# Nanobody substitutions against a Cyanophyceae response regulator

The target is a response regulator from Cyanophyceae, possibly a single domain of it.

Target sequence: MSASPRLQILLIEDNLAEARLLQEILKGSPKENFAFNHVQRLGDALTVLEKGEKFDIILLDLTLPDSQGLNSLPKLQSHPQNLPIIVLTHYQDEELALEAVRQGAQDYLVKRDVSLDILLRSLHYAIQRHCLARELARKIRP

Starting nanobody, numbered sequentially along the chain: EVQLVESGGGLVQAGGSLRLSCVASGITISGRQMAWYRQPPGNERDWVATIYNNVKVYADSVKGRFTVSRDNAKNTLYLQMNSLEPEDTATYYCWDYREDIWGQGTLVTVSS

Here is the predicted structure of the unmutated complex.
């Protein structure tokens, strides 16, 4: 009997209400199960990754008590798991979120516009695009 | 111009029930992200419940006992509080995410 893997999400978000809302929206998916590890600080996220817990994707709020601006992004990107990252943003932070995408995040989501459809599309496309980019990088490295 | 007015607070015995109302003016509450918070005496404001479209989420301390809902026709947000405990004693506030505004609060006192 083969197990259907759950999508493993590392959610980095210091606001409990926002984190719970996002998790509850995703529970509405008729076809997929999601497992979350929710941490409120960048340091906790790095600890979880260092312990070897495996994930499919990171959802990253740039507003964290132990990180400024885009500083969290390169620290998460340099981890050996090499996970795709979607940035969560408020409307007034869209310029910063666009810069995060230029620096290698797979997408950004504006929290006020979050719906199940938007989340599912962004998650699937981010994972798929990341897998393709990783395959291309392996092929062009001598 | 945007106002949120809470009501329905009062004194209730432990184990009892109470329904809070938050009437909105200047905005239409349908589909909006809105929340209930509470401030126990001498403490900081704590998150209680959030509603956004048809999705509802709760703090651990109230899950299973409290229900957030809204009546779009009356432009009113509700908090149904069941199985009340003394630690639920607080001033309860309604909050709108988009306008970042609060109501004046309504006091709930739960006696032993």
């Amino acid at each position: 009997m083969s197990a259907s893997p759950r999508l493993q999400i590392l959610l980095i978000e210091d606001n409990l209400a926002e984190a719970r809302l996002l998790q509850e929206i995703l529970k509405g998916s008729p076809k997929e199960n999601f497992a979350f590890n929710h941490v409120q600080r960048l340091g906790d996220a790095l600890t979880v990754l260092e312990k070897g817990e495996k994930f499919d994707i990171i959802l990253l709020d740039l507003t964290l008590p132990d990180s400024q601006g885009l500083n969290s992004l390169p620290k998460l990107q340099s981890h050996p798991q090499n996970l795709p990252i979607i940035v969560l943003t408020h409307y007034q932070d869209e310029e910063l979120a666009l810069e995060a995408v230029r620096q290698g995040a797979q997408d950004y989501l504006v929290k006020r516009d979050v719906s199940l459809d938007i989340l599912l599309r962004s998650l699937h496309y981010a994972i798929q695009r990341h897998c393709l980019a990783r395959e291309l990088a392996r092929k062009i490295r001598p | 111009e945007v106002q949120l007015v809470e009501s329905g607070g009062g004194l209730v015995q432990a184990g009892g029930s109470l329904r809070l109302s938050c009437v909105a003016s200047g905005i239409t509450i349908s589909g909006r992200q809105m929340a209930w918070y509470r401030q126990p005496p001498g403490n900081e404001r704590d998150w209680v419940a959030t509603i956004y479209n048809n999705v509802k989420v709760y703090a651990d301390s109230v899950k299973g006992r409290f229900t957030v809902s809204r009546d779009n026709a009356k432009n009113t947000l509700y908090l149904q509080m069941n199985s009340l405990e003394p630690e639920d004693t607080a001033t309860y506030y309604c909050w709108d995410y988009r306008e970042d505004i609060w109501g004046q609060g309504t006091l709930v006192t739960v006696s032993s």

None of these binders has been made or assayed, so every structure and outcome is a computed prediction.

## The binder's CDRs and the target's helical face

Q: With the starting nanobody as the template, what does T50I do in CDR2?

A: It underperforms in silico by a wide margin, and the template is kept. Binder Thr50 only grazes target Ala17, yet with isoleucine the complex cannot be modelled reliably. The substitution removes a hydroxyl and adds bulk, either of which might disturb the local fit, but so light a contact does not explain the size of the loss.

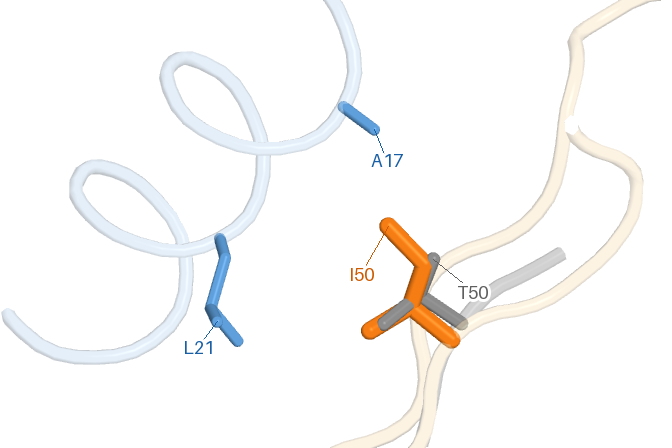
T50I is shown near target Ala17 and Leu21, with the old side chain in gray, the new one in orange and target residues in blue. Only one of the repeated predictions is pictured each time, with dashes for its possible hydrogen bonds; only those that persist from model to model count as bonds in the text.

Q: How does Q33V, in CDR1, compare?

A: This variant falls far below the template in silico and is set aside. Binder Gln33 lies at the edge of contact with target Glu18 and Leu21, and the valine variant has no dependable binding mode. A short, branched hydrocarbon may be a poor replacement for a long, polar side chain beside a carboxylate.

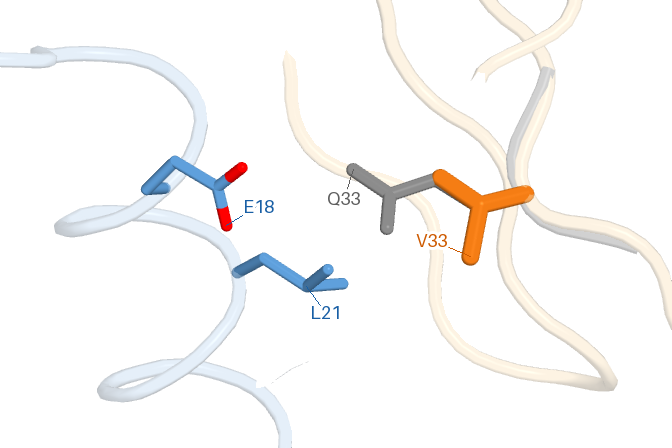
Q33V is laid onto the template's pose, near target Glu18 and Leu21.

Q: What happens with Y52W+Y97S, which alters both CDR2 and CDR3?

A: The pair performs about level with the template in silico and is not adopted. Binder Tyr52 rests against target Leu21 and Ile25 and hydrogen-bonds to the backbone of Arg112 and Val114. Tryptophan loses those bonds, but keeps the hydrophobic contacts and also lies against target Val114 and Ser115.

Binder Tyr97 both packs against and hydrogen-bonds to target His90, whereas serine merely brushes target Arg112. Broader packing may make up for the lost interactions, although the two effects cannot be separated.

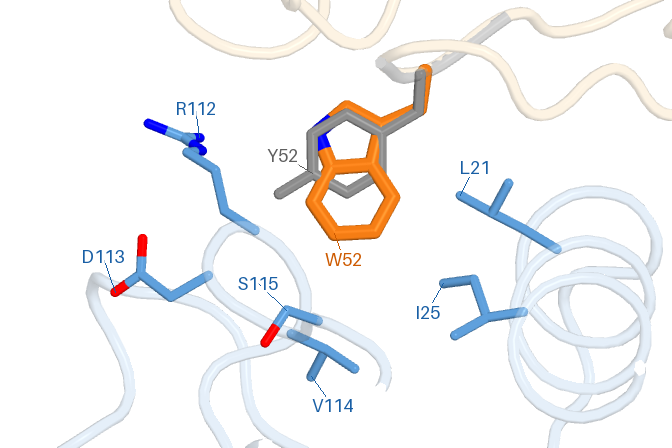
Y52W is shown with target Leu21, Ile25 and the stretch from Arg112 to Ser115.

Q: What about tryptophan at binder position 50, as T50W?

A: The variant underperforms heavily in silico, so Thr50 stays. Its slight contact with target Ala17 gives way to a complex with no reliable placement. As with isoleucine, a larger and more hydrophobic residue apparently cannot supply the fit that threonine does.

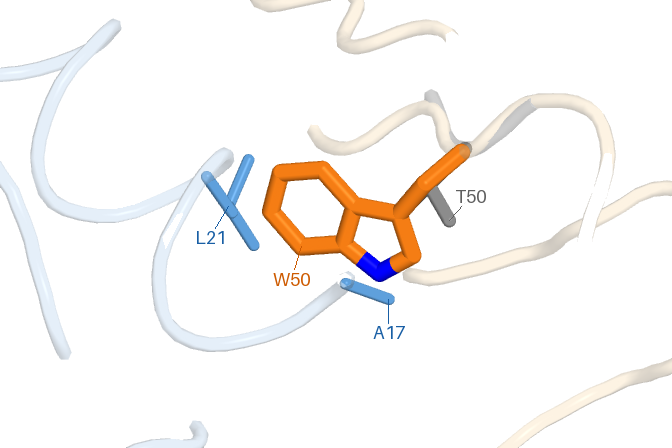
T50W is overlaid on the template's pose beside target Ala17 and Leu21.

Q: How does Y58H fare, further along CDR2?

A: It underperforms the template in silico and is dropped. Binder Tyr58 hydrogen-bonds to target Arg20 through its backbone, which histidine could also do in principle, yet the variant's pose is uncertain. The contacts do not account for this, though the tyrosine ring may help hold the binder's own backbone in position.

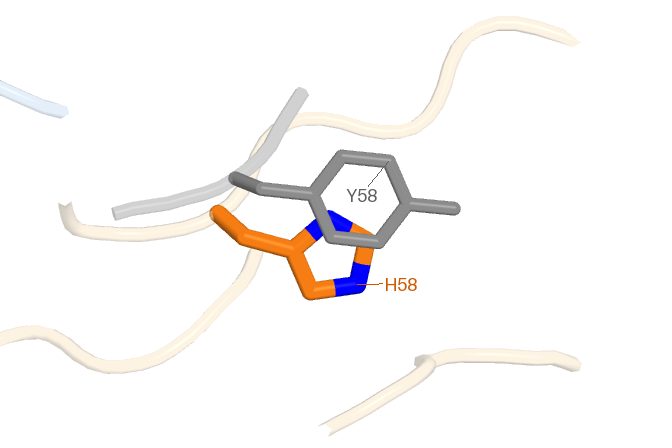
Y58H is shown with no target residue close enough to be drawn.

Q: What comes of Y52W+V55I, both in CDR2?

A: A large drop in silico leaves the template unchanged. Binder Tyr52 and Val55 both lie against target Leu21 and Ile25, with Val55 also meeting Glu24 and Tyr52 bonding to the target backbone. The variant has no convincing pose. Enlarging both neighbors might crowd their shared patch, but Trp52 is tolerated alongside Ser97, and neither substitution can be blamed alone.

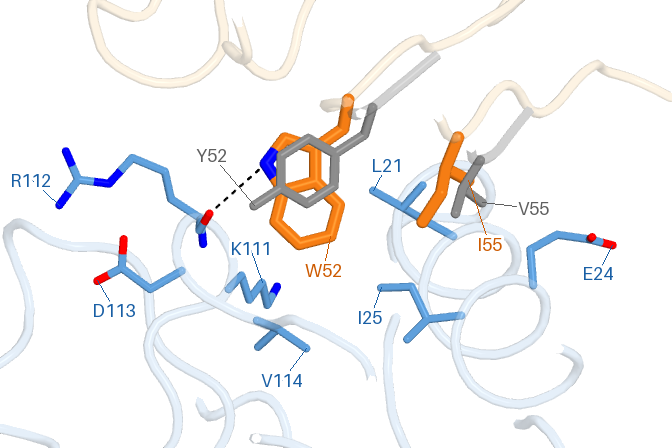
Y52W+V55I is shown with target Leu21, Glu24, Ile25 and Lys111 through Val114.

Q: What is the effect of an acidic residue at binder position 52, in Y52E?

A: It greatly underperforms in silico and is not kept. Tyrosine's packing on target Leu21 and Ile25 and its bonds to the backbone of Arg112 and Val114 are replaced by an unresolved binding mode. If that backbone presents carbonyl oxygens, glutamate would suit it poorly, since a carboxylate cannot donate hydrogen bonds and would bring negative charge close to them.

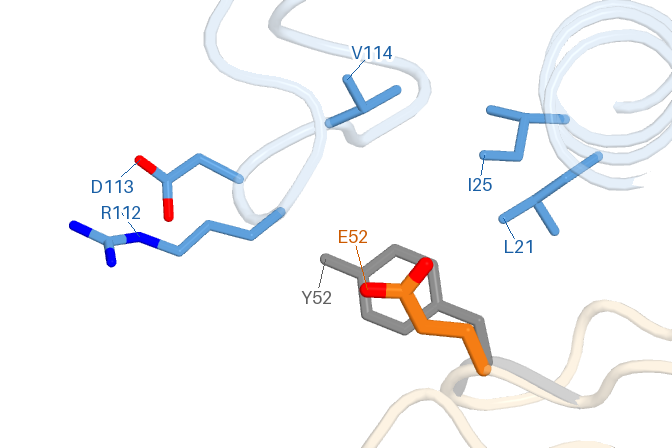
Y52E is placed on the template's pose, facing target Leu21, Ile25, Arg112, Asp113 and Val114.

Q: And Q33I+Y52F, spanning CDR1 and CDR2?

A: This pair also lands far behind the template in silico and is discarded. No trustworthy complex emerges. Phenylalanine lacks the hydroxyl that binder Tyr52 offers the target backbone, and isoleucine removes the binder's amide near target Glu18. Either loss could matter, and the earlier Q33V result suggests that position 33 alone might be enough.

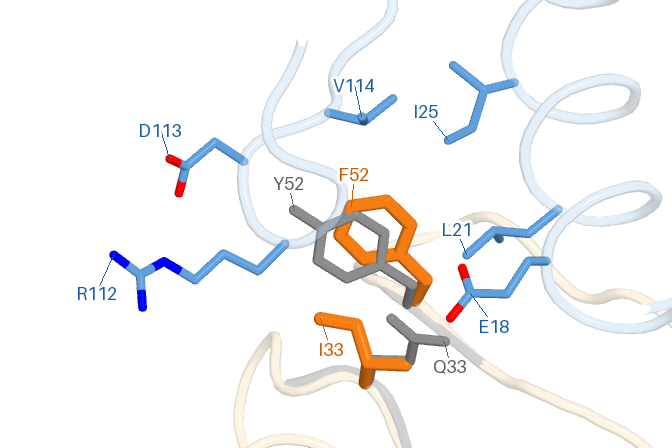
Q33I+Y52F is laid onto the template's pose, with target Glu18, Leu21, Ile25 and Arg112 through Val114.

## Binder positions near target Arg20 and Leu21

Q: What do the aromatic residues of Q33Y+V57W do in CDR1 and CDR2?

A: The variant roughly matches the template in silico and is not carried forward. It does, however, dock differently. In the template, binder Gln33 skims target Glu18 and Leu21, while Val57 sits against Arg20, Leu21 and Glu24.

In the variant, binder Tyr33 meets target Leu7, His124 and Ile127 and hydrogen-bonds to His124, while Trp57 lies on target Gln128. The tie therefore concerns another surface and is no evidence that these rings fit the original site.

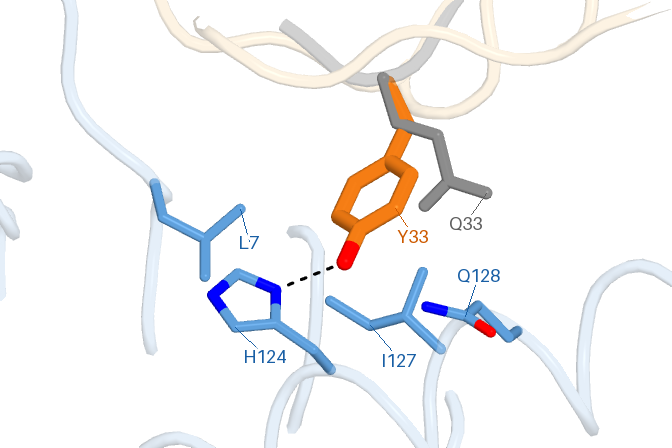
Q33Y is shown with the old binder laid onto the new pose, near target Leu7, His124, Ile127 and Gln128.

Q: How does A59L, at the end of CDR2, turn out?

A: It makes no real difference in silico, and the template retains alanine. Binder Ala59 has a glancing contact with target Arg20, and leucine has an equally faint one with target Leu16. The position seems peripheral, with room for a larger side chain but little for it to grip.

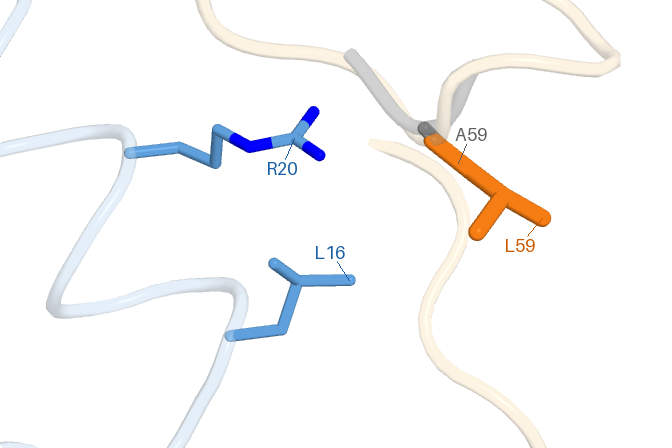
A59L is shown near target Leu16 and Arg20.

Q: What follows from the smaller side chains of Q33S+V57A?

A: They underperform sharply in silico and are left behind. The variant cannot be placed with confidence. Alanine would cover less of target Arg20, Leu21 and Glu24 than binder Val57 does, and serine has less reach toward target Glu18 than binder Gln33. Both are plausible costs, but their shares are unknown.

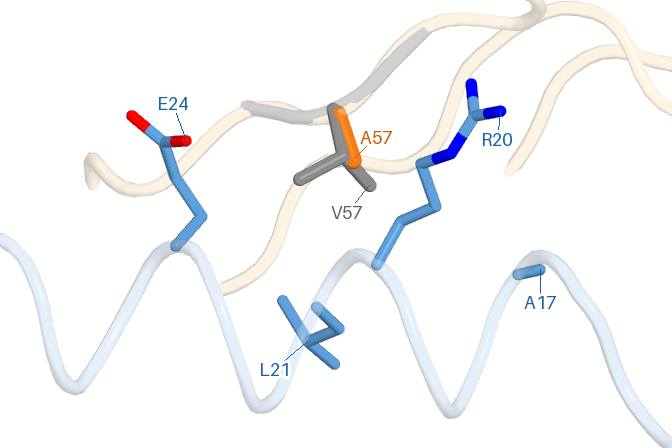
V57A is overlaid on the template's pose, with target Ala17, Arg20, Leu21 and Glu24.

## The target surface around His90 and Arg112

Q: What does removing a hydroxyl from CDR3 do, in Y97F?

A: The variant outperforms the template in silico and takes its place. Binder Phe97 gives up tyrosine's hydrogen bond to target His90, but still packs against that residue and now also against target Arg112. Elsewhere, binder Tyr52 loses its bond to the Arg112 backbone.

The design thus improves despite losing hydrogen bonds. A plain ring may settle better between the histidine and the arginine, without the cost of stripping water from a hydroxyl.

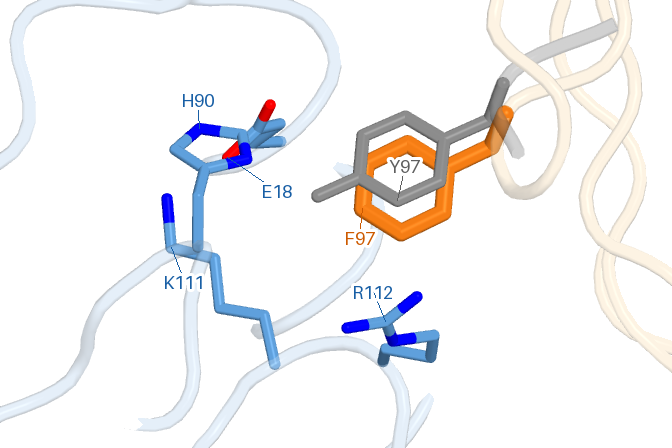
Y97F is shown among target Glu18, His90, Lys111 and Arg112.

Q: On the Phe97 template, how does Y52K+E99H perform?

A: It outperforms in silico by a large margin and becomes the template. Binder Tyr52 packs against target Leu21 and Ile25, and its remaining hydrogen bond is to the Val114 backbone. Lysine lets go of Ile25, keeps Leu21, and bonds to the backbone of target Lys111, Arg112 and Val114. Binder Gln33 also gains a hydrogen bond to target Glu18.

Lysine's hydrocarbon stem can lie along a leucine while its charged tip donates to backbone carbonyls, which would fit the poor showing of glutamate here. Neither Glu99 nor His99 in the binder's CDR3 makes lasting contact with the target. The contacts point toward Lys52, but without a single-substitution variant the credit belongs to the pair.

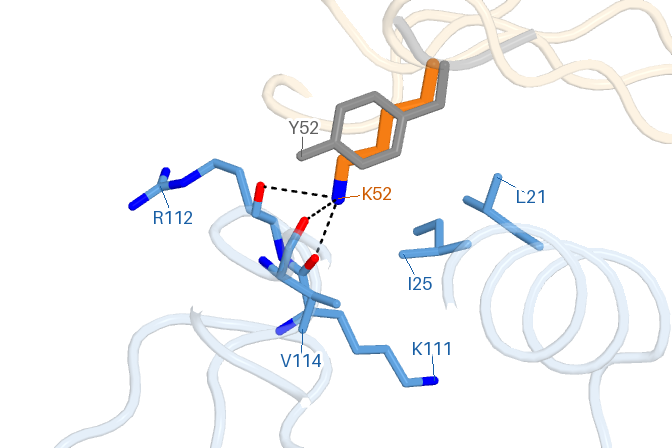
Y52K is shown with target Leu21, Ile25, Lys111, Arg112 and Val114.

Q: What results from K56H+F97Y, which alters CDR2 and returns tyrosine to CDR3?

A: The pair underperforms in silico, and the template stands. Binder position 56 only skims target Glu24, whether it holds lysine or histidine. In this template, binder Phe97 lies against target His90, Lys111 and Arg112, whereas tyrosine regains the His90 hydrogen bond and loses Lys111. This agrees with the earlier preference for phenylalanine, though removing a positive charge near target Glu24 may also contribute.

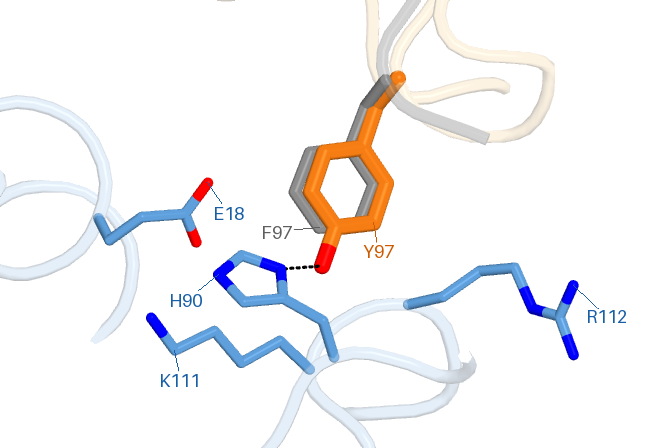
F97Y is shown with target Glu18, His90, Lys111 and Arg112.

Q: How does R98N, the neighboring position in CDR3, fare?

A: It outperforms in silico and is adopted as the template. Binder Arg98 lies against target Arg112, bringing positive charges together. Asparagine keeps the contact while being neutral, so relief of repulsion is the likely explanation.

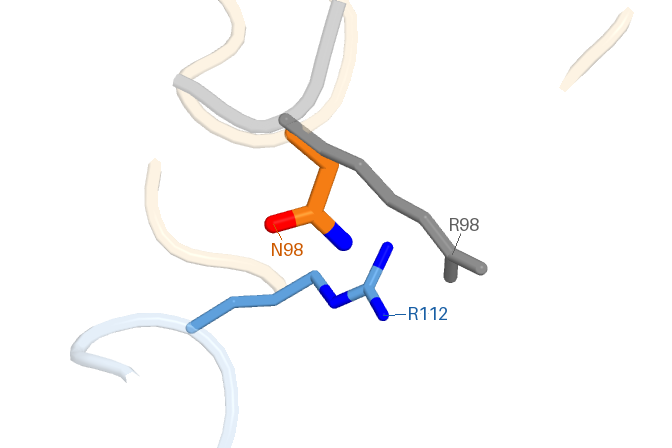
R98N is shown beside target Arg112.

## Binder positions beside target Ala17 and Glu18

Q: What happens when T50G removes a CDR2 side chain altogether?

A: The variant underperforms severely in silico, and threonine remains. Binder Thr50 here lightly touches target Ala17 and Leu21, while glycine holds no stable contact. Since isoleucine and tryptophan also cost heavily on the starting design, threonine's particular size and hydroxyl may support the shape of the binding surface.

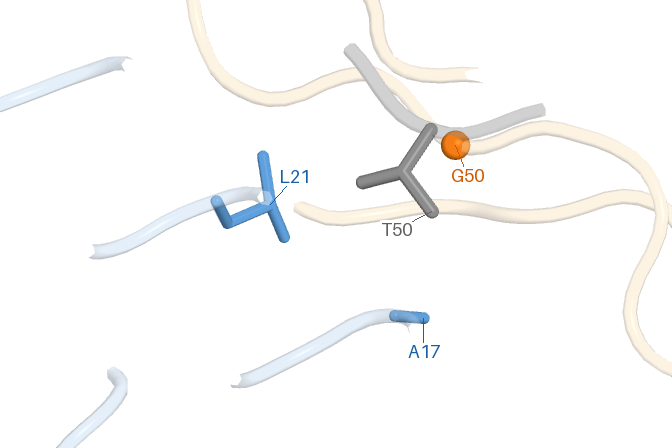
T50G is shown near target Ala17 and Leu21.

Q: How does Q33L, in CDR1, compare with this template?

A: It trails far behind in silico and is not taken up. Binder Gln33 now hydrogen-bonds to target Glu18 and packs against Leu21, and the leucine variant has no dependable pose. Leucine could supply packing but cannot bond to a carboxylate, suggesting that this pose needs both reach and a polar tip.

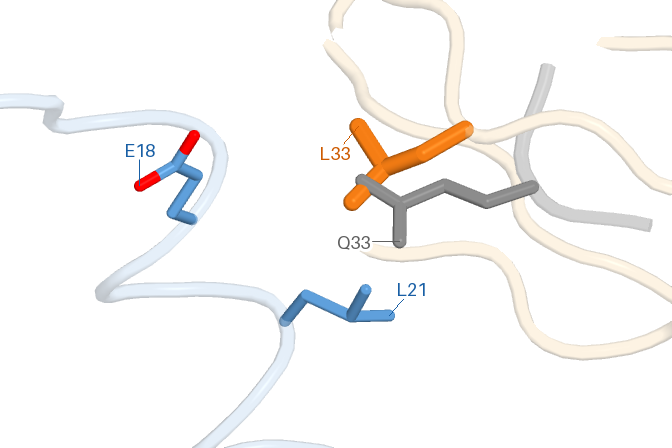
Q33L is laid out near target Glu18 and Leu21.

## What this target wants from a binder

The best design overall carries Y52K+Y97F+R98N+E99H. It far outperforms the starting nanobody in silico, and its interface is predicted with confidence.

Final sequence: EVQLVESGGGLVQAGGSLRLSCVASGITISGRQMAWYRQPPGNERDWVATIKNNVKVYADSVKGRFTVSRDNAKNTLYLQMNSLEPEDTATYYCWDFNHDIWGQGTLVTVSS

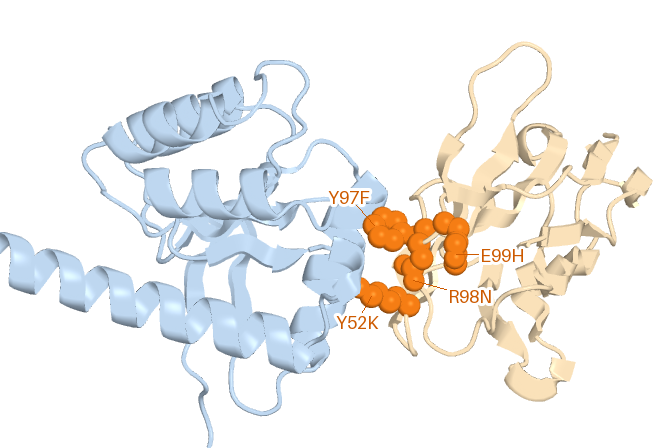
The whole final complex is shown with the target in pale blue, the binder in pale orange and the side chains that differ from the start as orange spheres.

Along the target's helical face, the predictions favor hydrophobic cover with well-placed polar partners. Binder Trp47 covers target Leu16, Ala17 and Arg20, while the compact Val55 and Val57 lie across target Leu21 and Glu24 and reach Ile25 and Arg20, respectively. Target Arg20 also forms a salt bridge with binder Asp60 and a hydrogen bond with the backbone of binder Tyr58. Target Glu18 is well served by the amide of binder Gln33.

At binder position 52, the favored design has a long, positively charged donor, which packs against target Leu21 and, in the final model, bonds to the backbone of Lys111 and Val114. This lysine is assessed only together with His99. In CDR3, the predictions favor a nonpolar ring at 97 against target His90, Lys111 and Arg112, and a neutral residue at 98.

They argue against an acid at binder position 52, a positive charge at 98, aliphatic replacements for Gln33, and histidine at 58. They also favor leaving Thr50 alone, since both larger and smaller replacements are costly despite how little it touches the target.